# Fitting a nanobody to a helix and a strand edge on an AsnC-family regulator

A surface where a helix meets the edge of a beta strand poses a mixed chemical problem. A binder has to cover nonpolar side chains, accommodate charged ones and offer hydrogen bonds to exposed backbone, all in one orientation. The target here is an AsnC-family transcriptional regulator from the Terrabacteria group, and the binder is a 120-residue nanobody.

Target sequence: MVKSLVDYKLDDTDRVLLELLQQEAHLSNVDLARRINLSPPATHARVKRLEEAGIIERYVTILNKDRLGFDLLCFIYVGMNAHQRKHIDFFQEKVVRMPEVLECHHVTGEYDYILKVLLKNSHDLKTFIVENLSALPSVTRIQTSVSYGEVKSSTALPIQKEEL

Starting nanobody: QVQLQESGGGLVQPGGSLRLSCAASGSIGSFLLMGWYRQTPGNQRELVATITDDGNIKYADSLKGRFTISRENAENTVYLQMNSLKPEDTAIYYCKYAELGENGGVEGYWGQGTQVTVSS

Predicted structure:
């Protein structure tokens, strides 16, 4: 286990607070305070401090994609012909603007990028691959894996497990 | 496995015209996209025009109206008609061909490029 060089030190109450927020960020400050056995003002101060220190990066709402009609989750592997910085920057700039792309990772191995893409149907997938990706400069290979289902999808970090 | 032969480049005076040709041969699969891209030294390769298997055509905004892409369906050949050429059109023009791969992927191929020079 490697010690962090980050200036901010988490105590046990901070760790419980972070675990609660990773699961139920919608809890009111009063409810959160009750759960950790602190006063509401003390709880507020701790959350504020964690936010200001950048330990809590941001809050987001997770939506149910199936109920919203997004039936097709894909992992798209992109191979590129040129590795010059200018071509890489252009590809990344375009991909960041694509709302269908939930994640884009520059990876090692056979391909250069892996995209997590959420679409409504197979017609939208063909359009996205052919018109949005294949037309980009430097894109030469595309391989698509359609997800049969998410066995596990979690944003929670294992804070409590790493306490020494 | 797929070979692209580009032709039609050369030296032309401003206001002139050129017609580029690119033919795909060899172990040809199911066509998805063909197009033309261009590159000047020290710059990234940029889209000029593309045509898809569904017949959708896309042009770079600055080139629309001067350049026309067309495809000969039976020959796996794409053409770029370039009219009203300007010195800033001087570049190496590359053909791109993309097809459906054996494993359901997309395989893309590039030509070697053909030089277009517009000078007075």
């Amino acid at each position: 286990m490697v010690k962090s060089l980050v200036d901010y030190k988490l105590d046990d109450t901070d760790r419980v607070l972070l675990e609660l927020l990773q699961q139920e960020a919608h809890l009111s400050n009063v409810d959160l305070a009750r759960r950790i056995n602190l006063s509401p003002p003390a709880t507020h101060a701790r959350v504020k401090r964690l936010e200001e220190a950048g330990i809590i990066e941001r809050y987001v709402t997770i939506l149910n994609k199936d109920r919203l009609g997004f039936d097709l989750l894909c992992f798209i592997y992109v191979g590129m012909n040129a590795h010059q910085r200018k071509h890489i920057d252009f590809f990344q700039e375009k991909v960041v603007r694509m709302p269908e792309v939930l994640e884009c990772h520059h990876v090692t191995g056979e391909y250069d990028y892996i995209l997590k893409v959420l679409l409504k149907n197979s017609h939208d997938l063909k359009t996205f691959i052919v018109e949005n990706l294949s037309a980009l400069p430097s894109v030469t290979r595309i391989q698509t894996s359609v997800s049969y289902g998410e066995v596990k999808s979690s944003t929670a970090l294992p804070i409590q497990k790493e306490e020494l | 496995q797929v070979q692209l032969q580009e032709s039609g480049g050369g030296l032309v005076q401003p206001g002139g015209s050129l017609r580029l040709s690119c033919a795909a041969s060899g172990s040809i699969g199911s066509f998805l996209l063909m197009g033309w891209y261009r590159q000047t030294p020290g710059n990234q390769r940029e889209l000029v025009a593309t045509i898809t298997d569904d017949g959708n055509i896309k042009y770079a905004d600055s080139l629309k109206g001067r350049f026309t892409i067309s495809r000969e369906n039976a020959e796996n050949t794409v053409y770029l008609q370039m009219n009203s050429l300007k010195p800033e059109d001087t570049a190496i023009y590359y053909c791109k061909y993309a097809e459906l791969g054996e494993n359901g992927g997309v395989e893309g191929y590039w030509g070697q490029g053909t030089q277009v020079t517009v000078s007075s």

Every structure here is predicted, and every verdict on binding is computed from it rather than measured. Numbering runs sequentially along each chain, with no antibody scheme.

In the starting model, the nanobody's L32 and L33 in CDR1 and T52 in CDR2 gather around V130 on a target helix. CDR3 runs along the target strand from T140 to Q143, while framework Y37 rests against target A135 and P137. Each variant is made from the running best, initially this design, and compared with it.

## The helix face and the strand edge

The first variant changes D to E at position 53 in CDR2 and G to N at position 108 in CDR3. Predicted binding is greatly reduced. Beforehand, D53 forms a salt bridge with target K126, and G108 shares a backbone hydrogen bond with target T140. The variant cannot be placed reliably on the target, so neither substitution can be singled out.

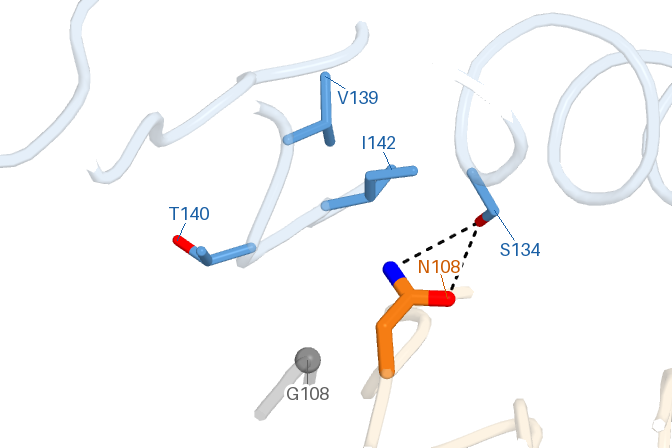
G to N at position 108 is shown near target S134, V139, T140 and I142, with the old residue gray, the new one orange and the target's residues blue. Throughout, dashed lines are the polar contacts of just the one model drawn; only those that persist from model to model count as bonds in the text.

Next come K to N at position 58 in CDR2, with G to I at position 105 and E to Y at position 107 in CDR3. This variant is predicted to bind better and becomes the running best. Where G105 only grazes the strand, I105 lies against target R141 and Q143. Y107 keeps the packing against R141 but gives up the salt bridge, and N58 drops a hydrogen bond to the backbone of target E131. The binder's L33 also loses contact with target S134, and its N103 loses a hydrogen bond to target Q143. Added nonpolar surface along the strand may outweigh these losses, though the credit belongs to the set.

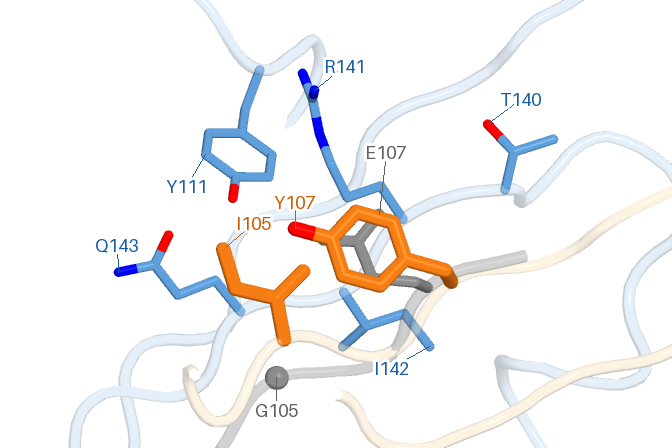
G to I at position 105 and E to Y at position 107 appear beside target Y111 and T140 through Q143.

Changing L to F at position 32, A to V at position 98 in CDR3 and G to H at position 108 gives a predicted loss. The nanobody sits differently: F32 meets target L125 and K126 instead of V130, and position 98 trades a faint contact with target S134 for packing against I129. H108 lies against target I129 and I142, hydrogen-bonds to T144 and pairs its backbone with I142 instead of T140. New contacts evidently need not add up to a better interface.

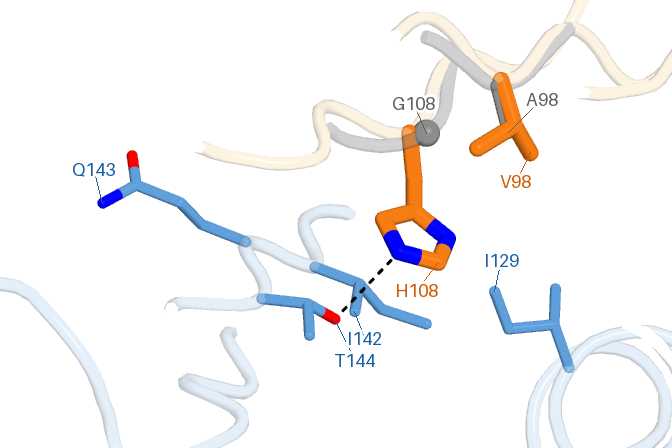
G to H at position 108 and A to V at position 98 are drawn with target I129 and I142 through T144, the old binder laid onto the new pose.

With D to E at position 53, I to Q at position 105 and V to F at position 106, the nanobody is predicted to bind far worse. No dependable arrangement emerges. In the running best, D53 pairs with target K126, I105 covers part of the strand, and V106 meets target I142 through both side chain and backbone. Beta-branched valine suits a strand, so replacing it with a bulky ring is one possible cause.

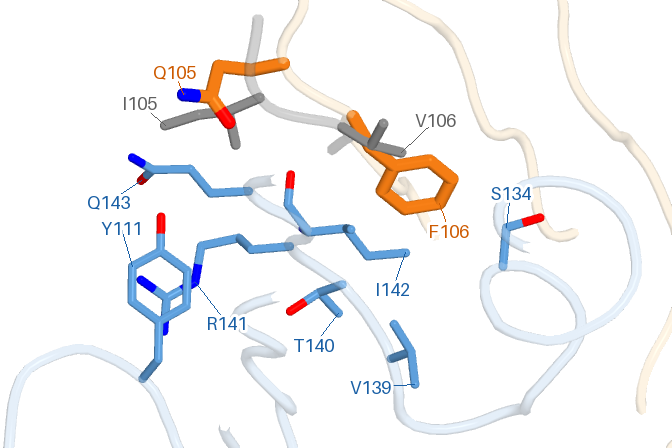
V to F at position 106 and I to Q at position 105 are shown with target Y111, S134 and V139 through Q143.

Another variant combines D to L at position 53 with G to S at position 108, and predicted binding is reduced. Uncharged L53 cannot form the salt bridge and hardly reaches target K126. S108 retains the backbone bond to target T140 and adds packing there, while framework G42 gains a hydrogen bond to target K86. The missing charge pair is a plausible cause, although serine may contribute.

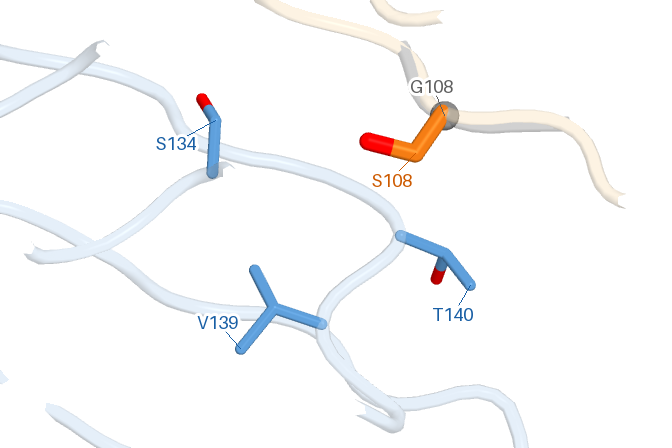
G to S at position 108 appears with target S134, V139 and T140.

## The helix lysine and the loop before the strand

Substituting S to R at position 30 in CDR1 and D to E at position 54 in CDR2 brings a predicted gain, and both are carried into the running best. Neither residue at position 30 holds a lasting contact with the target. E54 preserves the salt bridge to target K126, and the binder's T52 now also touches target E131. Glutamate's extra methylene may let CDR2 settle more comfortably, but an indirect effect of R30 cannot be excluded.

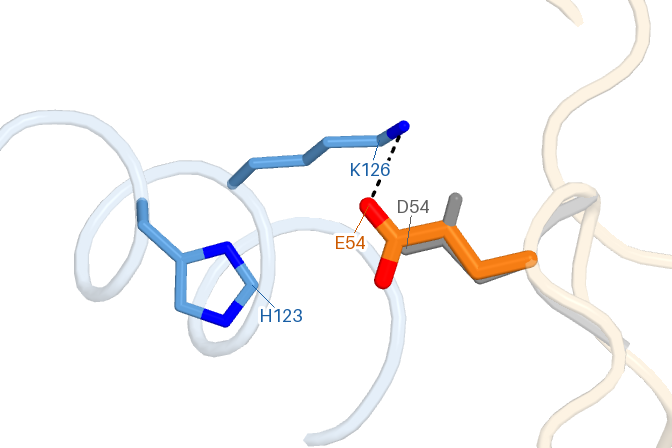
D to E at position 54 is drawn beside target H123 and K126.

In CDR3, K to R at position 96, G to K at position 104 and Y to F at position 107 produce a large predicted loss. K96 hydrogen-bonds to the backbone of target S134, L136 and V139, whereas R96 keeps only the S134 bond and leans on A135. The binder's L33 and Y37 lose their packing on target A135, and Y37 also on P137. Contacts at positions 104 and 107 stay much the same. Lysine's compact ammonium group probably fits this cluster of carbonyls better than arginine's flat guanidinium.

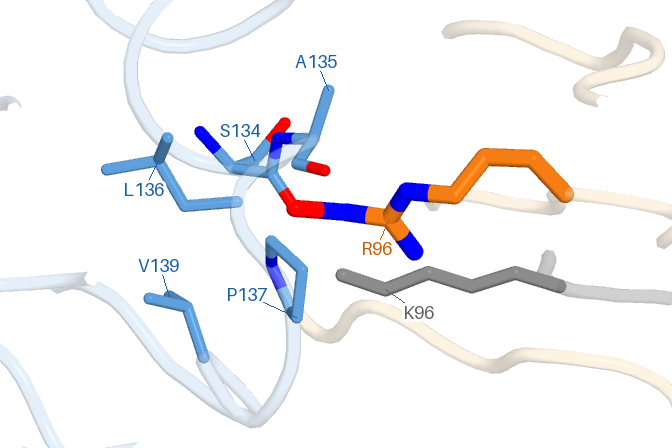
K to R at position 96 is shown with target S134 through P137 and V139.

Predicted binding falls sharply with V to I at position 106 and G to A at position 108. Both backbone bonds to the strand survive, and A108 adds contact with target T140, but I106 lacks valine's packing against target I142. Each substitution adds just one carbon, which suggests that this stretch has little spare room.

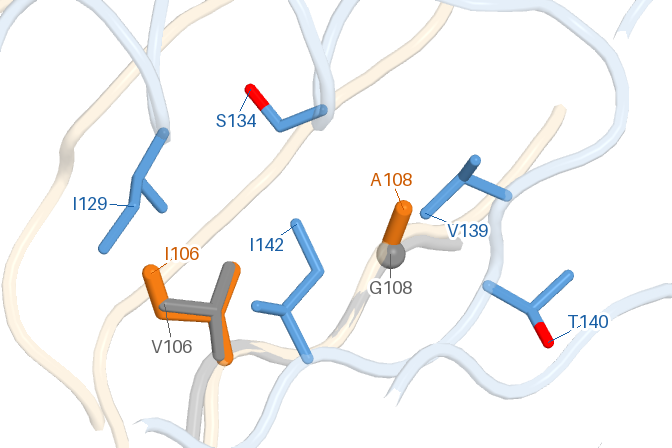
V to I at position 106 and G to A at position 108 appear among target I129, S134, V139, T140 and I142.

## The nonpolar patch and the CDR3 tip

When L to W at position 32 joins L to W at position 33, predicted binding is greatly reduced. Both leucines cover target V130 in the running best, and L33 also reaches A135. The variant has no trustworthy placement, perhaps because adjacent indole rings are too bulky for a patch made of small side chains.

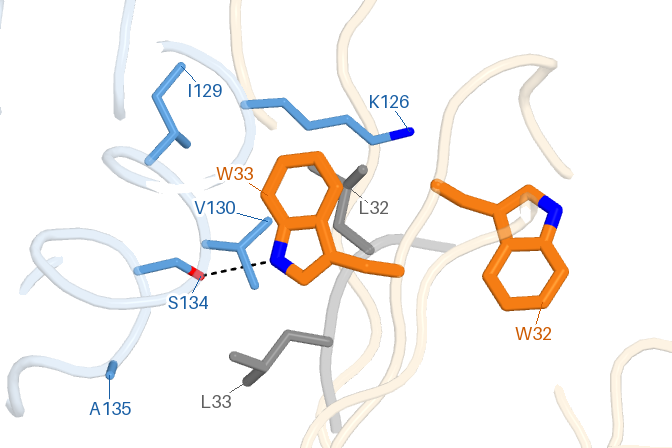
L to W at positions 32 and 33 is shown with target K126, I129, V130, S134 and A135.

The variant with G to F at position 104 and I to L at position 105 is predicted to bind worse. F104, like glycine, only brushes target I142, and L105 rests against target Q143 as isoleucine does. The contacts do not explain this loss.

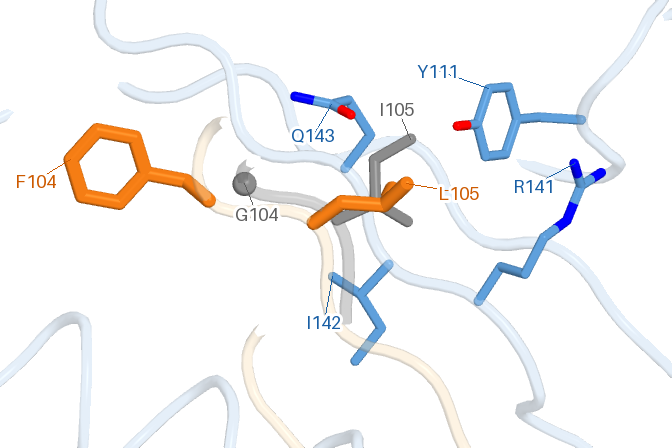
G to F at position 104 and I to L at position 105 are drawn near target Y111 and R141 through Q143.

Combining E to D at position 54, A to Y at position 98 and I to F at position 105 causes a large predicted loss. The model leaves the new contacts uncertain. Aspartate at 54 pairs with target K126 in earlier designs, so suspicion falls more on the rings. Tyrosine may not fit where A98 skims target S134, or phenylalanine may disturb the packing against target Q143.

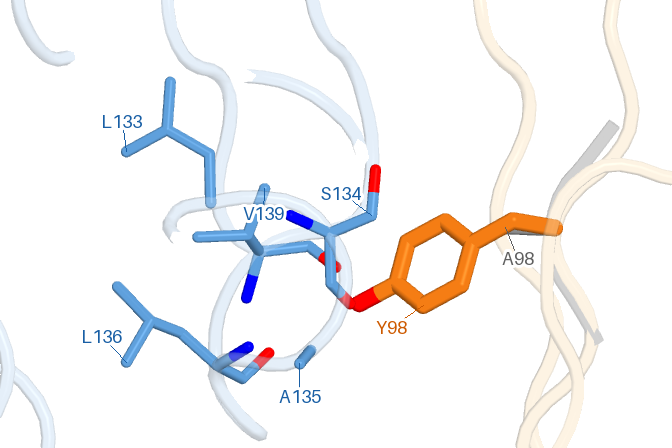
A to Y at position 98 appears with target L133 through L136 and V139, the variant laid onto the earlier design's pose.

A further variant carries T to W at position 52, G to R at position 104 and V to G at position 106. It is predicted to bind much worse, and its position on the target is unresolved. Tryptophan could crowd target V130 and E131, where T52 fits, while glycine removes the side chain that meets target I142. The part played by R104 is unknown.

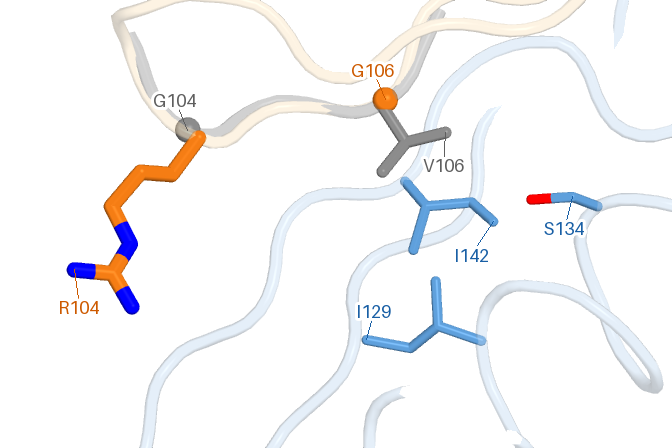
V to G at position 106 and G to R at position 104 are shown with target I129, S134 and I142, the variant laid onto the earlier design's pose.

After L to M at position 33 and I to V at position 105, predicted binding is essentially unchanged, and the running best stays. M33 still covers target V130 and touches S134 in place of A135, while V105 maintains contact with target Q143. Both positions seem to tolerate these similar nonpolar replacements.

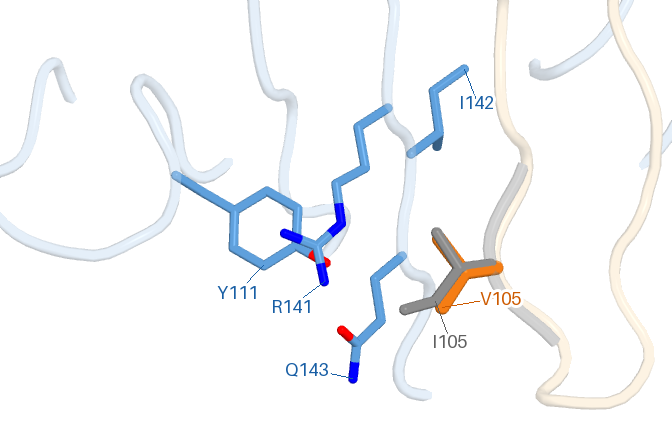
I to V at position 105 is drawn beside target Y111 and R141 through Q143.

## CDR1 and CDR2 along the helix

Pairing T to Y at position 52 with E to W at position 54 greatly reduces predicted binding. No convincing complex is modelled. Tryptophan cannot replace the salt bridge to target K126, and tyrosine may be too large for threonine's place against target V130 and E131.

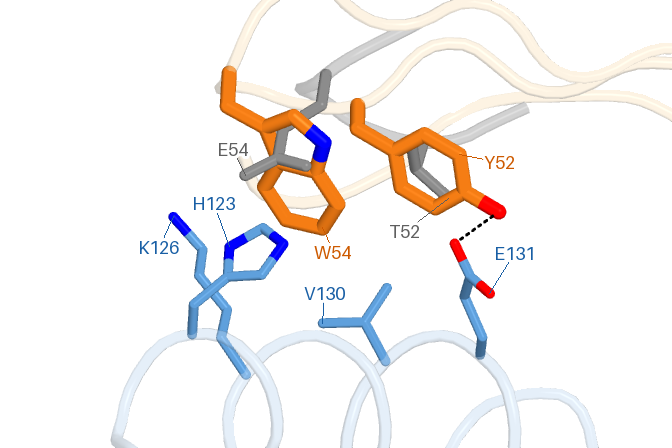
T to Y at position 52 and E to W at position 54 appear with target H123, K126, V130 and E131.

For L to Q at position 33, D to N at position 53 and N to Y at position 56, the result is a large predicted loss. Without a reliable structure, the old contacts offer the only clues. Glutamine puts a polar group where leucine covers target V130 and A135, asparagine removes a charge facing target K126, and tyrosine may disrupt the hydrogen bond to target E131.

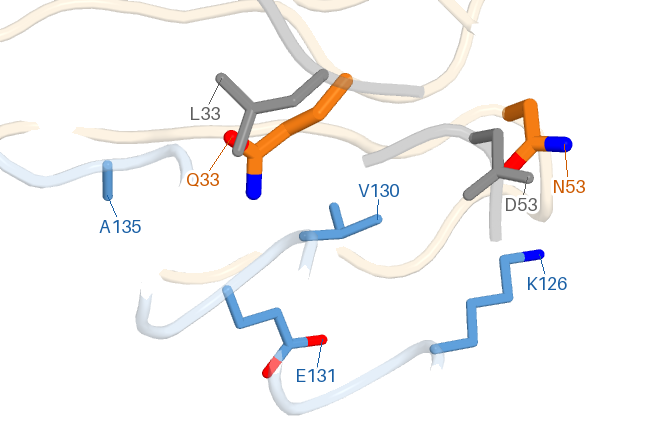
L to Q at position 33 and D to N at position 53 are shown near target K126, V130, E131 and A135.

Changing L to S at position 32 and E to V at position 54 leaves the nanobody predicted to bind far worse. Its placement is again uncertain. Serine offers little nonpolar surface to target V130 and valine offers no charge to target K126, so both kinds of helix contact probably suffer.

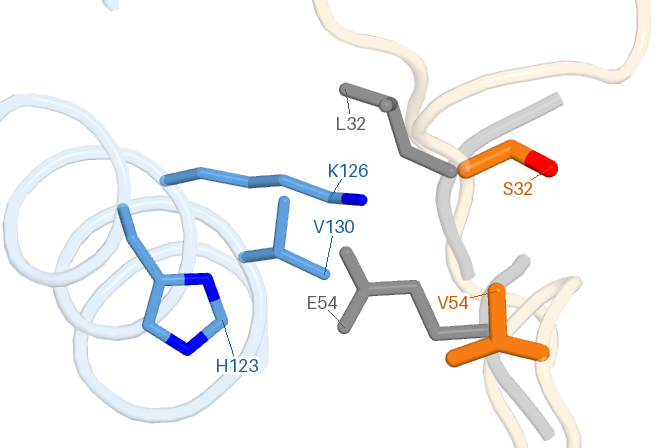
L to S at position 32 and E to V at position 54 are drawn with target H123, K126 and V130.

## The interface as a whole

The best design overall carries S to R at position 30, D to E at position 54, K to N at position 58, G to I at position 105 and E to Y at position 107. It is predicted to bind far better than the start, with moderate confidence in the modelled interface.

Final nanobody: QVQLQESGGGLVQPGGSLRLSCAASGSIGRFLLMGWYRQTPGNQRELVATITDEGNINYADSLKGRFTISRENAENTVYLQMNSLKPEDTAIYYCKYAELGENGIVYGYWGQGTQVTVSS

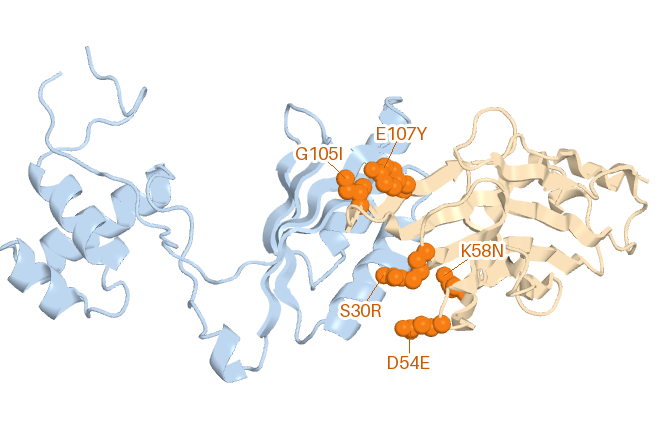
The final complex shows the target in pale blue and the binder in pale orange, with side chains that differ from the start as orange spheres.

On the helix, the predictions favor medium-sized nonpolar side chains at binder positions 32 and 33 and a compact T52 around target V130, with acidic D53 and E54 facing target K126. At the loop beyond it, they favor the binder's K96 for bonding to backbone carbonyls and Y37 for covering target A135 and P137. Along the strand, they favor backbone pairing through the binder's V106 and G108, beta-branched isoleucine or valine at 105, and Y107 against target R141.

They argue against large rings at binder positions 32, 33, 52 and 98, polar residues over target V130, loss of either CDR2 acid, arginine at 96 and replacement of V106 or G108. Because every variant combines substitutions, these preferences are inferences from the overall pattern, most persuasive where several variants agree.